# Substitutions in a minibinder against a lipocalin-like domain-containing protein

The starting design is a 64-residue minibinder that lays its third strand alongside a strand of the target, a lipocalin-like domain-containing protein from the FCB group. Every structure and every effect on binding reported here comes from computation, not from experiment.

Target sequence: MGHRNNKTHIIAALMAMTLALTAGACGELDRNNLVDPVVSGGLTLRDQLLGSWSRADDEKNEIYTFTADGRIELRDFTSPAGGTIDRNATFPTTRVRVLAGTYTLVGNLLTIFFTQAQSNDPDDTVQVPSAQKVVEISIRRATLTFKESDGTRFYTSL

Starting binder sequence: MTDEERALAAAERLIRRAAREYGAEFALEEIRPVDPDTFTFRFRSPEFVFNIAIDVAQLERAEQ

Binder N51, A53 and D55 form backbone hydrogen bonds with target S119, A117 and T115, respectively. At one end of this pairing, binder R42 and V49 meet the target loop around P122. At the other, the binder's second helix covers target F113 and T115. From the first helix, L14 rests on target Q116 and R17 forms a salt bridge with target E73. This is the first working design.

## Design 1: D55S+Q58L

Binder D55, in strand 3, pairs with target T115 and lies against V128. Binder Q58, in helix 2, contacts target F113 and T115 and hydrogen-bonds to the backbone of F114 and P129. Per the model, binding after D55S+Q58L moves sharply downward. No reliable pose emerges, and the starting design stays. Leucine cannot make glutamine's side-chain hydrogen bonds, a plausible cost, but the two substitutions cannot be judged separately.

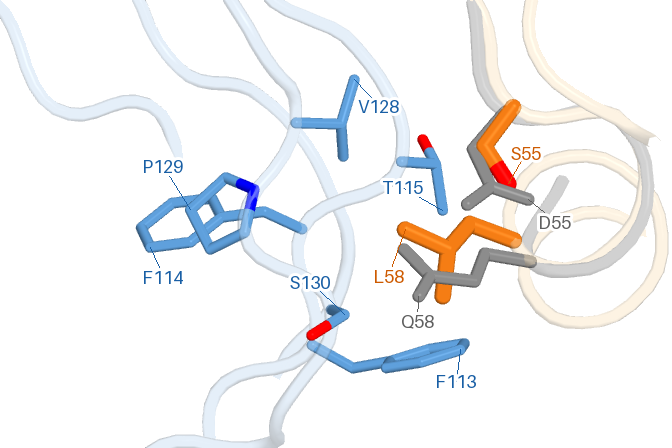
D55S+Q58L is overlaid on the earlier pose, with old side chains gray, new ones orange, and target residues including F113, T115 and V128 blue. In every panel, a dashed line is a polar contact in that particular model; some don't hold up in repeat predictions, and the text doesn't count them.

## Design 2: V49G

Binder V49, early in strand 3, sits against target P122. For this binder, V49G is predicted to help binding greatly, and it enters the working design. Glycine only grazes target S119 through P122, but binder R44 and N51 now press on P122, and R44 gains a salt bridge with target D123. Binder N51 loses its hydrogen bond to the target D121 backbone. Removing the side chain probably lets the loop settle against the neighbouring binder residues.

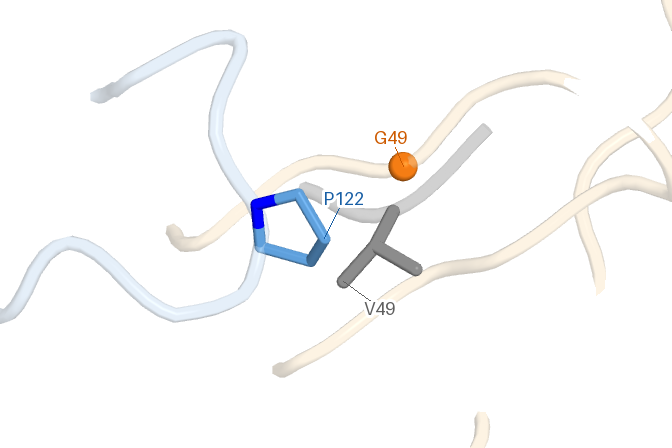
V49G is shown beside target P122.

## Design 3: I52Q

In the working design, binder I52 in strand 3 makes only light contact with target A117, Q118 and V126. The computed verdict on I52Q is greatly reduced binding. The model cannot place the variant with confidence, and I52 stays. Isoleucine favors strand geometry and packs well in hydrophobic surroundings, so it may matter mainly by supporting the pairing strand.

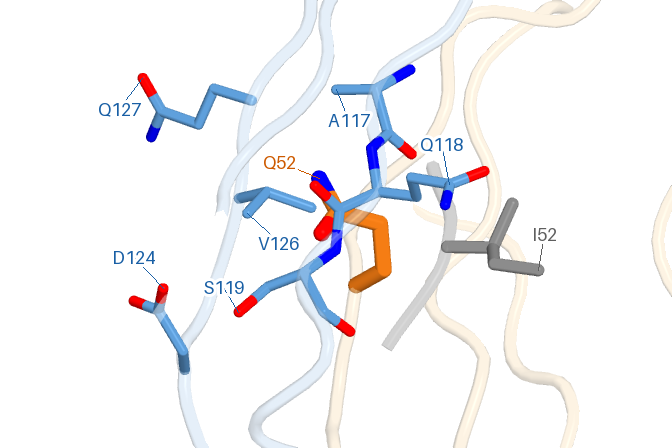
I52Q is overlaid on the earlier pose near target A117, Q118 and V126.

## Design 4: R17W+A62N

Binder R17, in helix 1, pairs with target E73 while lying near the like charge of R75. Binder A62, in helix 2, touches target F113. In terms of predicted binding, R17W+A62N makes the binder far inferior to the working design. It has no dependable pose and is dropped. Tryptophan gives up the salt bridge and asparagine brings a polar amide to an aromatic ring, and either could be responsible.

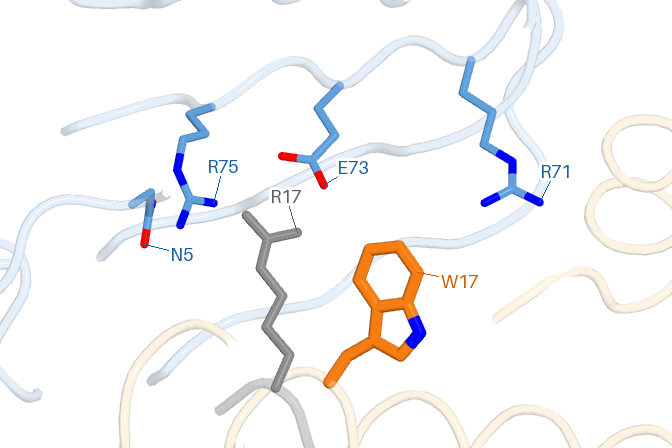
R17W is overlaid on the earlier pose near target R71, E73 and R75.

## Design 5: G49Y

Binder G49 skims the target from S119 to P122. For G49Y, the model expects binding to fall steeply, so glycine stays. Tyrosine reaches target P122, but binder R42 and R44 no longer lie against that proline, and the salt bridge from R44 to target D123 disappears. As with valine, a side chain here seems to hold the loop away from more useful partners.

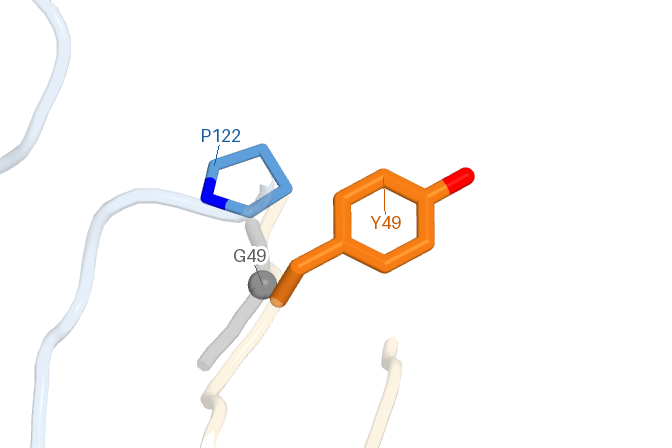
G49Y is shown beside target P122.

## Design 6: F48Q

Binder F48, in the loop before strand 3, leans on target T90. Per the model, F48Q moves binding far below that of the working design. The binder's placement becomes uncertain, and F48 is retained. A flexible, polar glutamine may be a poor replacement for a flat ring, either against the target or within the binder's own loop.

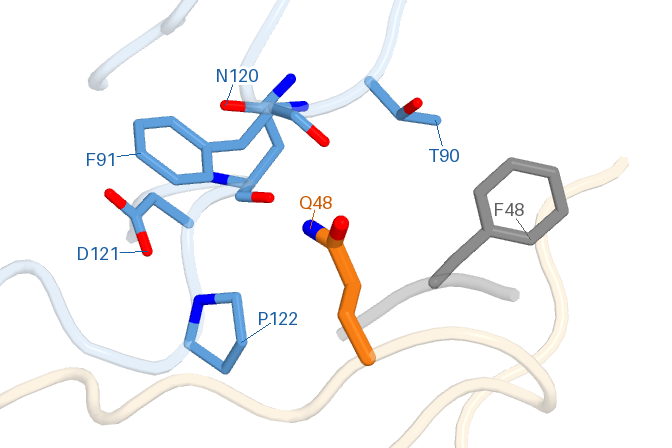
F48Q is overlaid on the earlier pose near target T90, F91 and N120.

## Design 7: D55N

Binder D55 pairs through its backbone with target T115 and contacts V128. D55N is predicted to help this binder bind, and it joins V49G in the working design. Asparagine keeps both interactions, while binder Y22 and F48 lose their packing against target T90. The contacts do not explain the gain. One possibility is that a neutral amide is easier than a carboxylate to shield from water beside the nonpolar target V128.

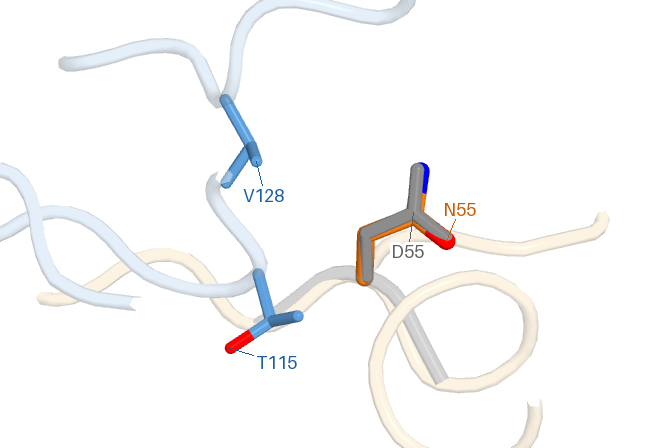
D55N is shown with target T115 and V128.

## Design 8: Q58M

Binder Q58 lies on target F113 and T115 and hydrogen-bonds to the backbone of F114 and P129. The modelled verdict on Q58M is reduced binding, so glutamine stays. Methionine preserves the packing and extends it to target S130 and A131, but the hydrogen bonds are gone. They appear to be worth more than the added contact.

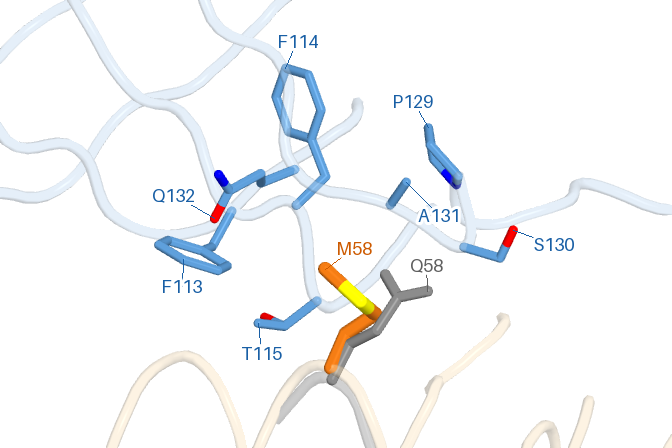
Q58M is shown near target F113, F114, P129 and S130, with the old binder overlaid on the new pose.

## Design 9: I54H+Q58L

Binder I54, in strand 3, rests against target Q116, while binder Q58 ties helix 2 to the target backbone at F114 and P129. I54H+Q58L is expected to leave the binder far inferior to the working design at binding the target. The model finds no convincing complex, and neither substitution is kept. Leucine again removes the hydrogen-bonding amide, and histidine may disturb the strand's packing, though their shares of the loss are unknown.

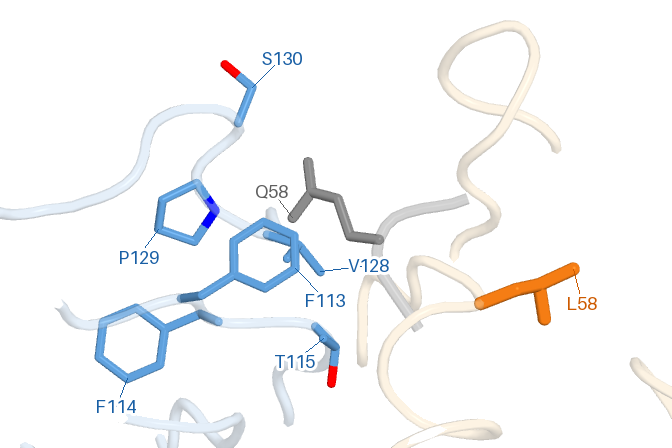
Q58L is overlaid on the earlier pose near target F113, F114, T115 and P129.

## Design 10: A62E

The methyl group of binder A62 meets target F113. For A62E, the model expects a large fall in binding. The pose is no longer reliable, and alanine stays. A longer, negatively charged side chain probably fits badly against the phenyl ring, where it would shed water with little compensation.

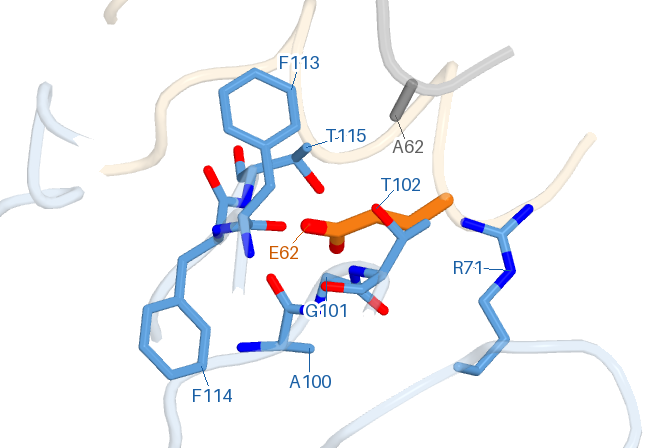
A62E is overlaid on the earlier pose near target T102, F113 and T115.

## Design 11: I52W

Binder I52 brushes target A117, Q118 and V126. Per the model, binding after I52W moves steeply downward, and the working design is unchanged. Tryptophan does settle against target Q118, so the contacts alone do not account for the loss. Together with I52Q, this suggests that the position needs isoleucine's compact, branched shape as well as its hydrophobicity.

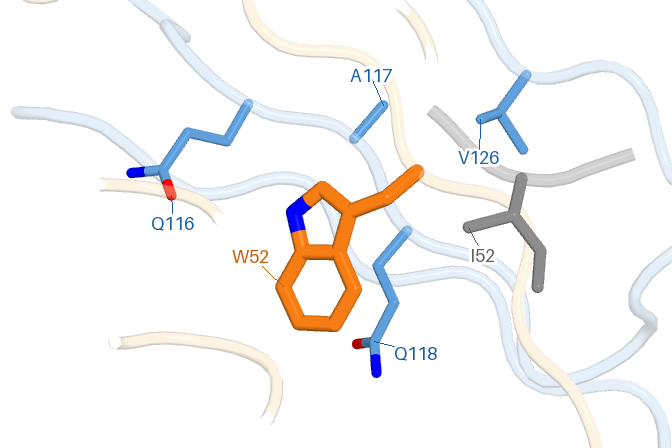
I52W is shown with target Q116, A117, Q118 and V126.

## Design 12: N51R

Binder N51, in strand 3, pairs with target S119, hydrogen-bonds to the P122 backbone, and lies against P122 and D124. For this binder, N51R is predicted to be roughly binding-neutral, and it is not adopted. Arginine keeps the hydrogen bonds and the proline contact but leaves target D124, and binder A53 loses contact with target V126. The position seems to tolerate a long, positive side chain without profiting from the nearby acidic residues.

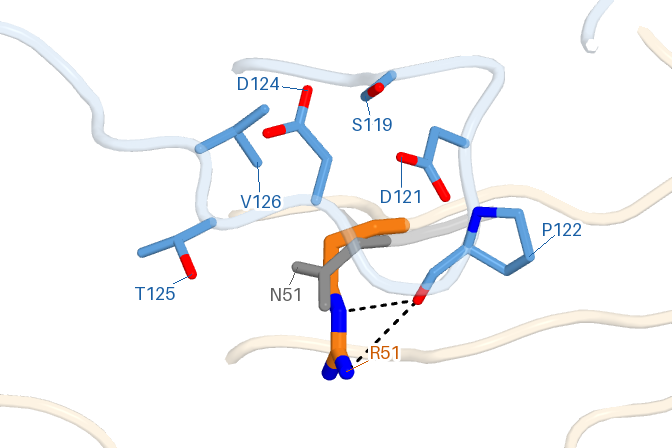
N51R is shown with target S119, P122, D124 and V126.

## Design 13: R44Q

Binder R44, in strand 2, lies on target P122 and forms the salt bridge with D123. The computed verdict on R44Q is essentially unchanged binding, and R44 stays. The pose shifts, glutamine only grazes P122, and binder R42 loses its hydrogen bond to that residue's backbone. The contacts do not explain why this costs so little. The salt bridge is apparently dispensable, which cautions against crediting it with the whole effect of V49G.

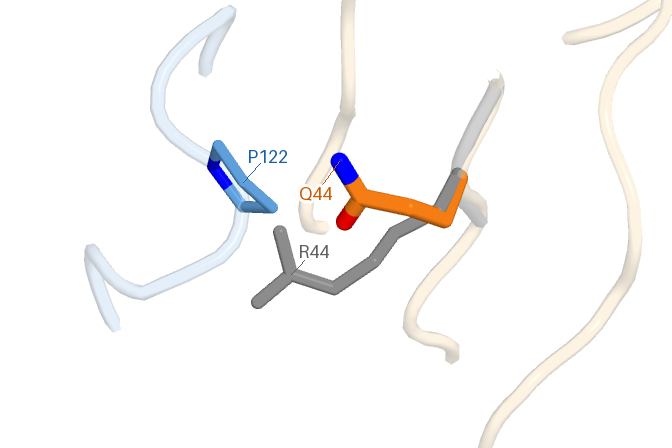
R44Q is shown beside target P122, with the old binder overlaid on the new pose.

## Design 14: N51D

Binder N51 pairs with target S119 and reaches the loop at P122 and D124. In terms of modelled binding, N51D makes the binder far inferior to the working design. It yields no trustworthy pose and is set aside. Aspartate is nearly the same size as asparagine, so charge is the likely problem: target D121, D123 and D124 make this loop acidic.

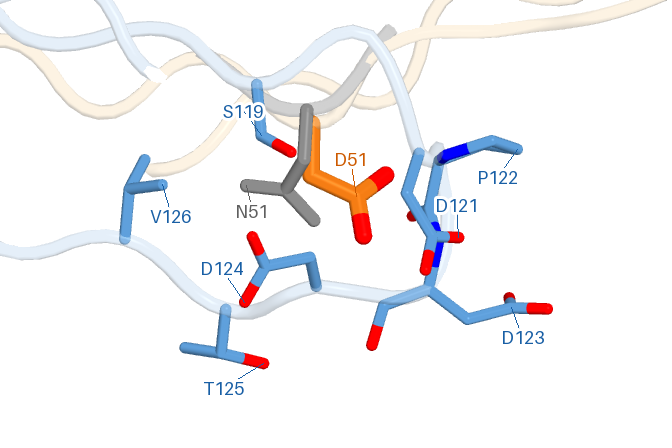
N51D is overlaid on the earlier pose near target D121, P122, D123 and D124.

## Design 15: F48H+N51I

Binder F48 now makes only glancing contact with target P92, while binder N51 retains its contacts with target S119, P122 and D124. For F48H+N51I, the model expects binding to rise, and both substitutions enter the working design.

Binder H48 and Y22 now lie against target T90. Binder I51 keeps the pairing with target S119 and packs across P122, D124 and V126, although the hydrogen bond from this position to P122 is lost and binder A53 leaves V126. Histidine may preserve a useful ring at 48, and isoleucine may trade a polar interaction for better packing and strand preference. Neither is tested alone, so the credit belongs to the pair.

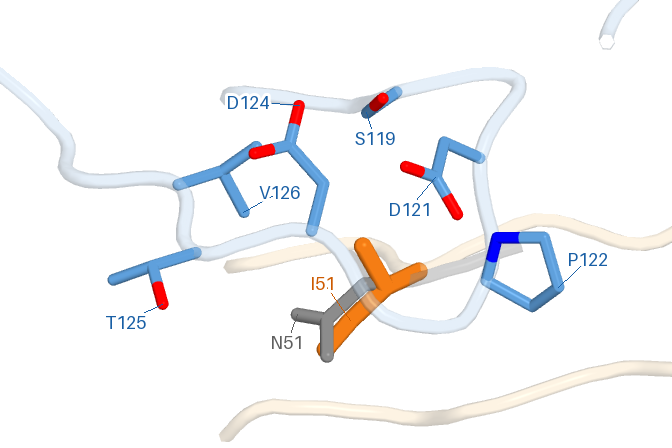
N51I is shown with target S119, P122, D124 and V126.

## Design 16: A62T

Binder A62 still rests on target F113. Per the model, binding after A62T moves neither appreciably up nor down, and alanine is retained. Threonine keeps the F113 contact and adds target T102. Set beside A62E, this suggests there is room for a small, uncharged side chain, with little reward for the extra contact.

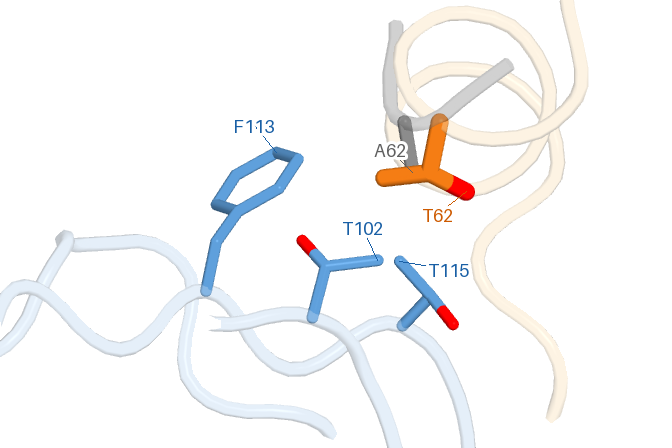
A62T is shown with target T102, F113 and T115.

## Design 17: I54Q

Binder I54 contacts target Q116 from between the backbone-paired binder residues A53 and N55. For this binder, I54Q is predicted to hinder binding severely. The model cannot settle on a pose, and I54 stays. As at position 52, a branched hydrophobic residue probably supports the pairing strand in a way that glutamine cannot.

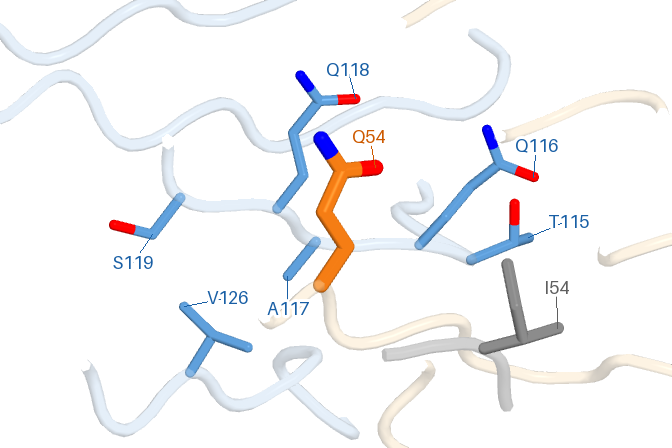
I54Q is overlaid on the earlier pose near target T115, Q116 and A117.

## The final design: F48H+V49G+N51I+D55N

Design 15 is the best of the series, and its predicted binding is far better than that of the starting design.

Final binder sequence: MTDEERALAAAERLIRRAAREYGAEFALEEIRPVDPDTFTFRFRSPEHGFIIAINVAQLERAEQ

The model places it confidently, with binder I51, A53 and N55 paired to target S119, A117 and T115.

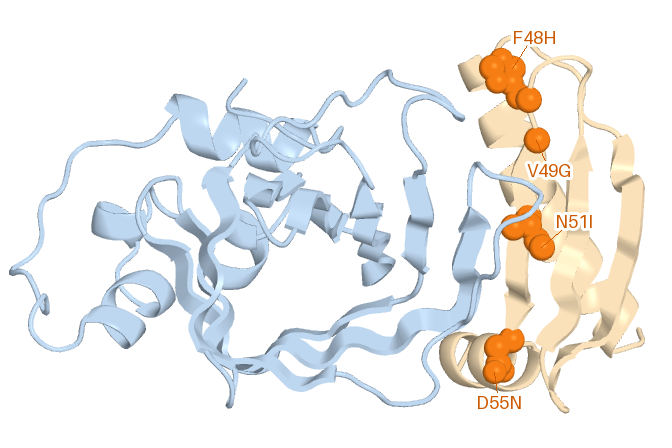
The whole final complex has the target in pale blue, the binder in pale orange, and the side chains that differ from the start as orange spheres.

## What this target wants from a binder

The predictions favor a binder strand paired with target T115 through S119 and supported by isoleucine at binder positions 52 and 54. They weigh heavily against glutamine at either position and against tryptophan at 52. At binder 55, beside target V128, they prefer neutral asparagine to aspartate.

Facing the acidic target loop around P122, they favor glycine at binder 49, where valine and tyrosine seem to obstruct the approach. Binder 51 accepts asparagine or arginine and does best as isoleucine combined with H48, while aspartate there is to be avoided. Binder 48, near target T90, appears to need a ring rather than glutamine. Binder R42 and R44 both meet the loop, although glutamine serves about as well at 44.

Over target F113, the predictions favor glutamine at binder 58, whose hydrogen bonds to the target backbone seem to outweigh methionine's extra packing. At binder 62 they favor a small, uncharged residue such as alanine or threonine, and strongly disfavor glutamate.